# A nanobody against a bacterial DUF503 domain-containing protein

Our target is a bacterial DUF503 domain-containing protein: MTAVGLLTVDLQIPGSRSLKSKRKVVKSIVARLRQRFNVAVAEVDYLDKWQRCLIGVSAVSNDARHVDSQLRKALDSIEGMGLAVILDFEIEIL

Our binder begins as this nanobody: QVQLQESGGGTVQPGGSLKLSCSAAPELTLSEYSVGWFRQAPGQEREFVAGILWPGGTTYYADSVKGRFTISRDNAMNAVYLQMNSVKAEDTAVYYCAASRRGRLRDRIEDIEYWGQGTQVTVSS

The site combines a helical stretch of the target, including D68, R72, L75 and E79, with a strand running through I86 to I91. The nanobody reaches it with CDR2 and CDR3. We number each chain sequentially, with no antibody scheme, so the binder residues we discuss lie at 53–58 and 101–111, and the others belong to the target.

All the structures and binding effects here are computed, and none is an experimental measurement. Each trial edits the working design, the best we have so far, and is compared with it.

## CDR3 at the target's strand

We begin with R102->N. The binder's arginine hydrogen-bonds to the backbone of target I91. The edit is expected to enhance affinity, and we keep it. Asparagine preserves that bond and adds packing against E90, so a compact polar side chain seems to sit well here.

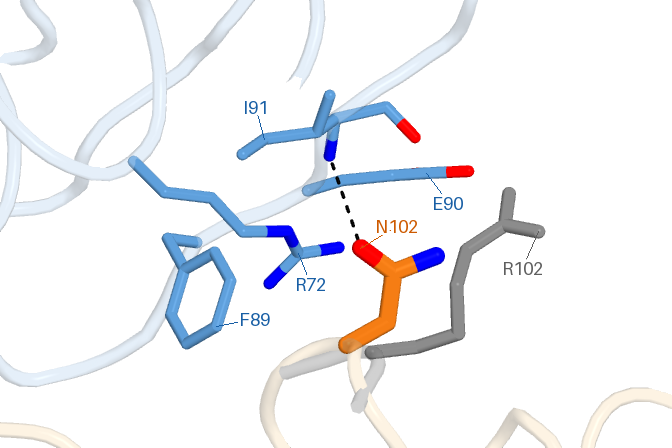
R102->N beside target F89, E90 and I91, with the old side chain in gray, the new one in orange and target residues in blue. Here and below, any dashes link polar atoms that lie close in one sampled model; only those that persist from model to model count as bonds in the text.

## CDR2 between helix and strand

Now P55->Y, where proline rests against target L75, E79, I86 and F89. This variant is predicted to bind more weakly. Tyrosine touches only D76 and E79, probably because its ring is too large to settle among the hydrophobic residues.

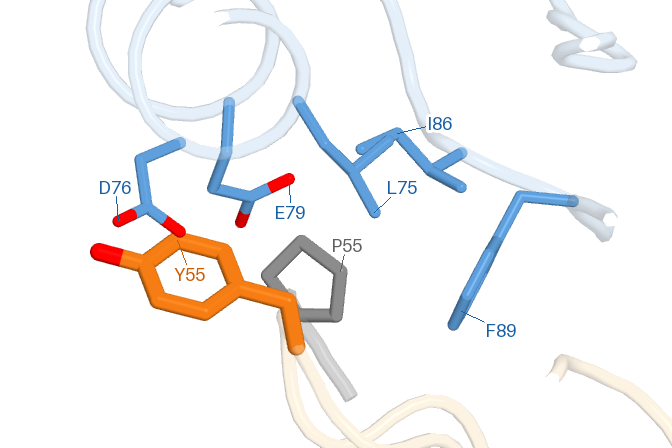
P55->Y with target L75, D76, E79, I86 and F89.

P55->L replaces the same proline, with the same neighbors. We expect reduced affinity. Leucine holds the helix at L75 and E79 but loses I86 and F89 on the strand, which suggests that shape matters along with hydrophobicity.

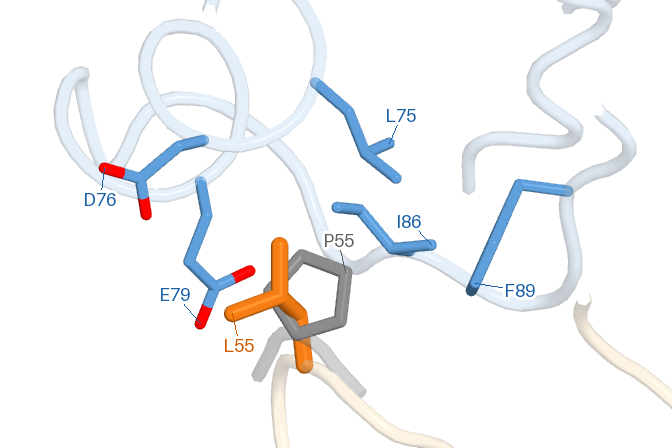
P55->L with target L75, D76, E79, I86 and F89.

## CDR3 at the helix

Trial 4 is R101->I. This arginine forms a salt bridge with target D68. It also packs against R72, despite their shared charge, and hydrogen-bonds to it through the backbone. Predicted binding is far weaker. The variant has no reliable docked arrangement to inspect, but isoleucine plainly cannot supply the salt bridge.

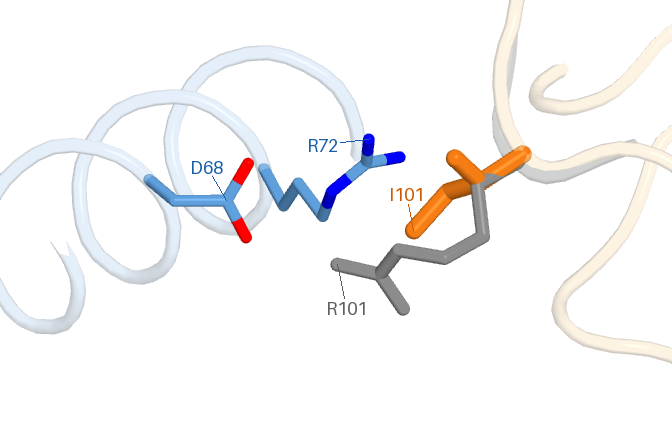
R101->I, laid onto the earlier design's pose, with target D68 and R72.

## Along the CDR2 loop

With L53->K, we change a leucine that lies along target I86, L87, D88 and F89. The edit is expected to reduce affinity sharply. The binder's placement becomes uncertain, so we can only suspect that a charge is costly against this largely hydrophobic stretch.

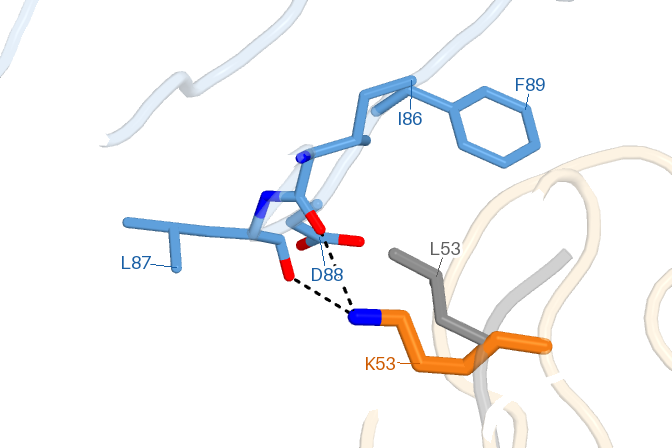
L53->K with target I86, L87, D88 and F89.

Next comes G56->Y, at a glycine that just grazes target E79. The prediction is weaker binding. Again the complex is too uncertain for contacts to explain it, though the loop may need glycine's small size or flexibility.

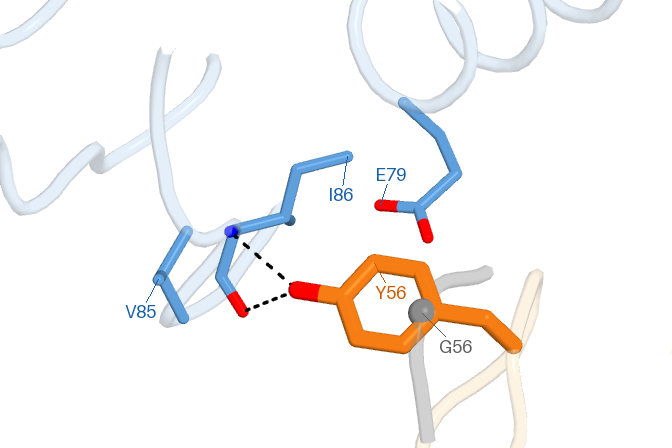
G56->Y with target E79, V85 and I86.

In P55->V, we return to the proline on target L75, E79, I86 and F89. This design is predicted to bind more tightly and becomes the working design. Valine keeps all those partners, although binder L53 loses its packing on L87 and F89. The contacts alone don't explain the gain, but a short, branched hydrocarbon plausibly fits this space well.

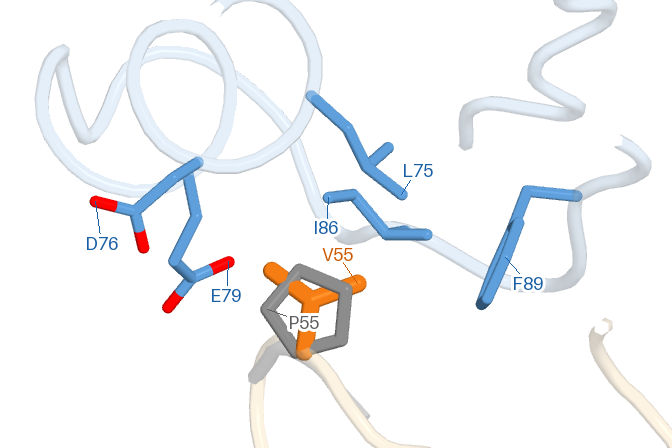
P55->V with target L75, D76, E79, I86 and F89.

V55->F puts an aromatic ring in place of that valine, which bridges helix and strand. Expected affinity falls steeply. Phenylalanine still touches target L75, E79 and I86 but misses F89. As with tyrosine and leucine, the likely trouble is bulk.

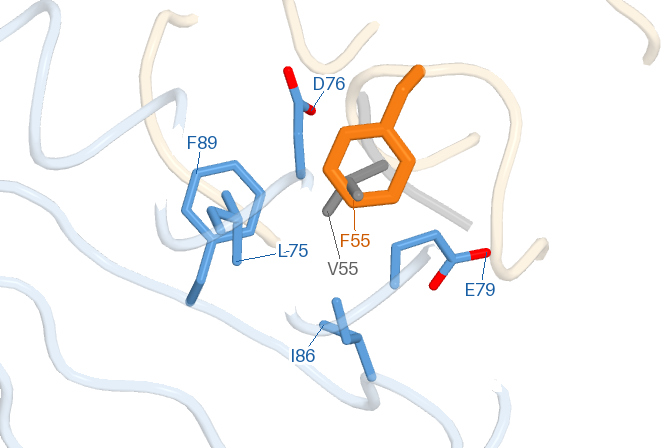
V55->F with target L75, D76, E79, I86 and F89.

What about V55->T, which swaps one methyl of the same valine for a hydroxyl? It is predicted to bind much more weakly. Threonine keeps target L75, I86 and F89 but loses E79, and binder W54 comes off R72. With size nearly unchanged, we infer that a polar group is unwelcome here.

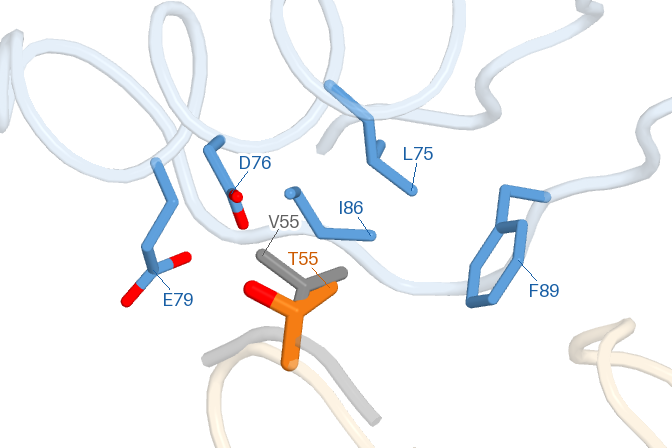
V55->T with target L75, D76, E79, I86 and F89.

## CDR3 across strand and helix

Trial 10 is N102->H. The asparagine packs on target E90 and hydrogen-bonds to the I91 backbone. This edit is expected to reduce affinity. Histidine makes a hydrogen bond to E90, and binder L53 gains packing on D88 and F89, but these apparently fail to make up for losing the I91 bond.

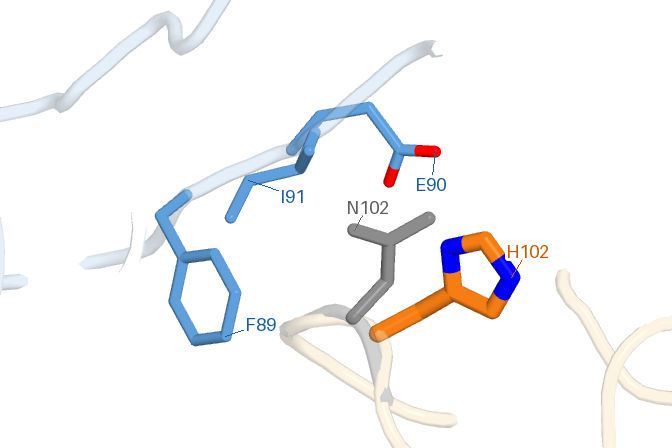
N102->H with target F89, E90 and I91.

N102->M takes the same asparagine, with its E90 and I91 contacts, to a nonpolar chain. Binding is predicted to weaken. Methionine packs on I91 without the hydrogen bond, which may be the main cost. Binder D111 moves away from the like-charged E90, yet that relief seems insufficient.

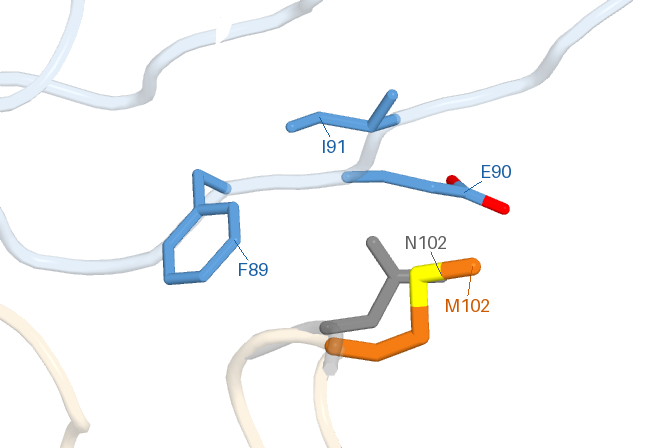
N102->M with target F89, E90 and I91.

N102->R restores the starting residue in place of that asparagine, now with V55 present. We expect a large loss of affinity. Arginine only brushes target F89, E90 and I91, although binder L53 gains packing on D88 and F89. The long chain seems hard to seat against this strand.

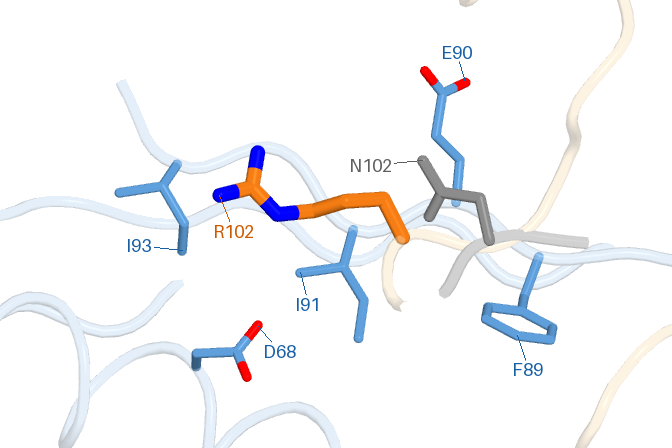
N102->R with target D68, F89, E90, I91 and I93.

Next door, R101->Y replaces the arginine that pairs with target D68 and leans on R72. The variant is predicted to bind far more weakly. Tyrosine keeps the packing and backbone hydrogen bond with R72, and binder D111 moves away from E90, but the salt bridge is gone. That points to charge as arginine's key contribution.

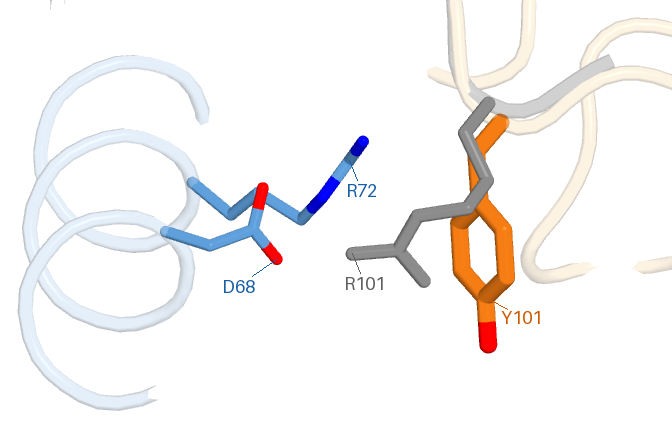
R101->Y with target D68 and R72.

Then we have N102->F, again replacing the asparagine at target E90 and I91. Predicted affinity drops a long way. Phenylalanine makes only glancing contact with F89, and separating binder D111 from E90 again brings no rescue. The ring offers no side-chain hydrogen bond and probably fits poorly.

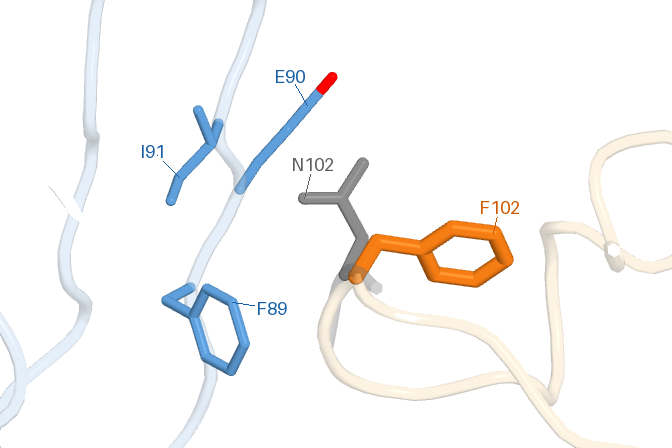
N102->F with target F89, E90 and I91.

## CDR2 facing R72, L75 and F89

W54->S exchanges a tryptophan that packs on target R72, L75 and F89 for a small polar residue. The edit is expected to enhance affinity, and we carry it forward. Serine hardly reaches F89, and binder V55 loses its own F89 contact, so the contacts don't account for the improvement. Perhaps the large ring was crowding the interface.

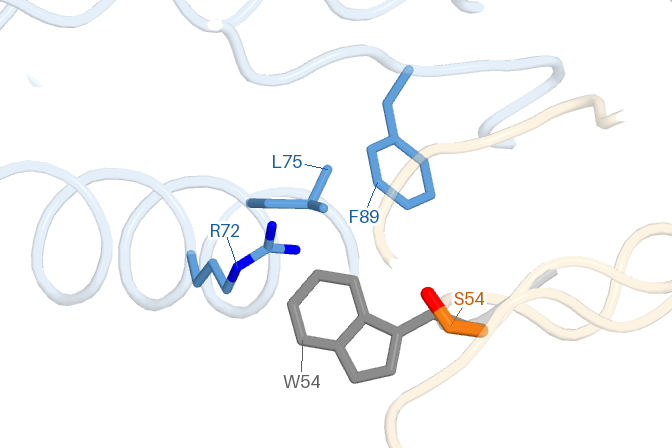
W54->S with target R72, L75 and F89.

## CDR3 positions 101 and 102

With S54 in place, we revisit R101->Y, where arginine still engages target D68 and R72. Once more, the prediction is much weaker binding. Tyrosine retains the R72 contacts and binder V55 regains F89, but the missing D68 salt bridge remains the likeliest explanation.

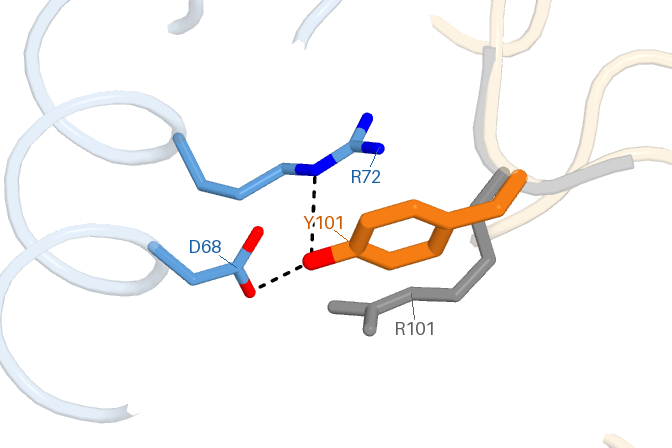
R101->Y in the S54 design, with target D68 and R72.

N102->R also returns in this background, replacing the asparagine on target E90 and I91. It is expected to reduce affinity greatly. This time arginine keeps both contacts and adds a salt bridge with E90, while binder D111 moves away from that glutamate. However, binder R101 loses its D68 bridge and R108 its packing on E90. Accommodating arginine seems to cost its neighbors more than it gains.

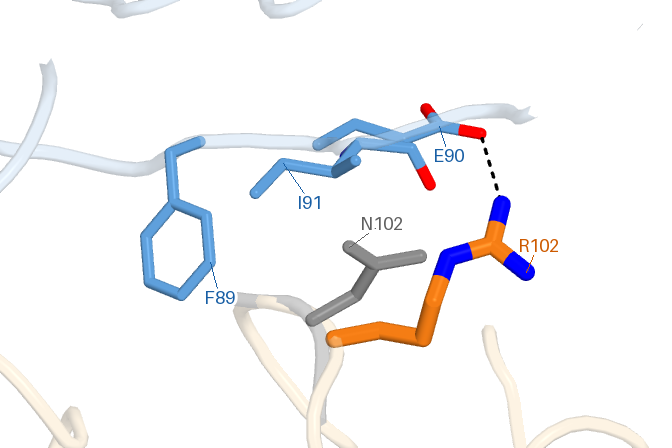
N102->R in the S54 design, with target F89, E90 and I91.

## The whole interface

Our best design carries W54->S + P55->V + R102->N. It is predicted to bind far more tightly than the start, with a confidently modelled interface.

Here is its sequence: QVQLQESGGGTVQPGGSLKLSCSAAPELTLSEYSVGWFRQAPGQEREFVAGILSVGGTTYYADSVKGRFTISRDNAMNAVYLQMNSVKAEDTAVYYCAASRNGRLRDRIEDIEYWGQGTQVTVSS

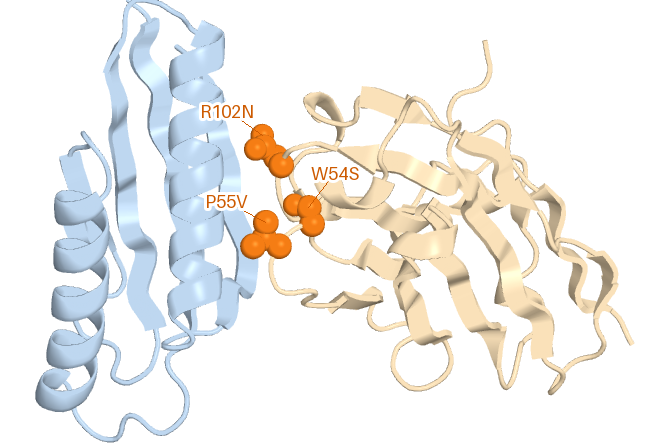
The final complex, with the target in pale blue, the binder in pale orange and side chains that differ from the start as orange spheres.

So what does this target want? In CDR3, the predictions favor arginine at 101, paired with target D68, and a compact polar asparagine at 102, packed on E90 and bonded to the I91 backbone. In CDR2, they favor leucine at 53 against I86, serine over tryptophan at 54, and a small, branched, nonpolar valine at 55 against L75, E79 and I86. Glycine is preferred to tyrosine at 56.

Other binder residues line the target's strand in the model, though no trial tests them. T58 hydrogen-bonds to the I86 backbone, G103 pairs backbones with F89, R104 contacts L87 and D88, and R108 forms salt bridges with D88 and E90.

The predictions argue against lysine at 53, bulk or polarity at 55, losing the charge at 101, and larger side chains at 102, even one that offers a salt bridge of its own.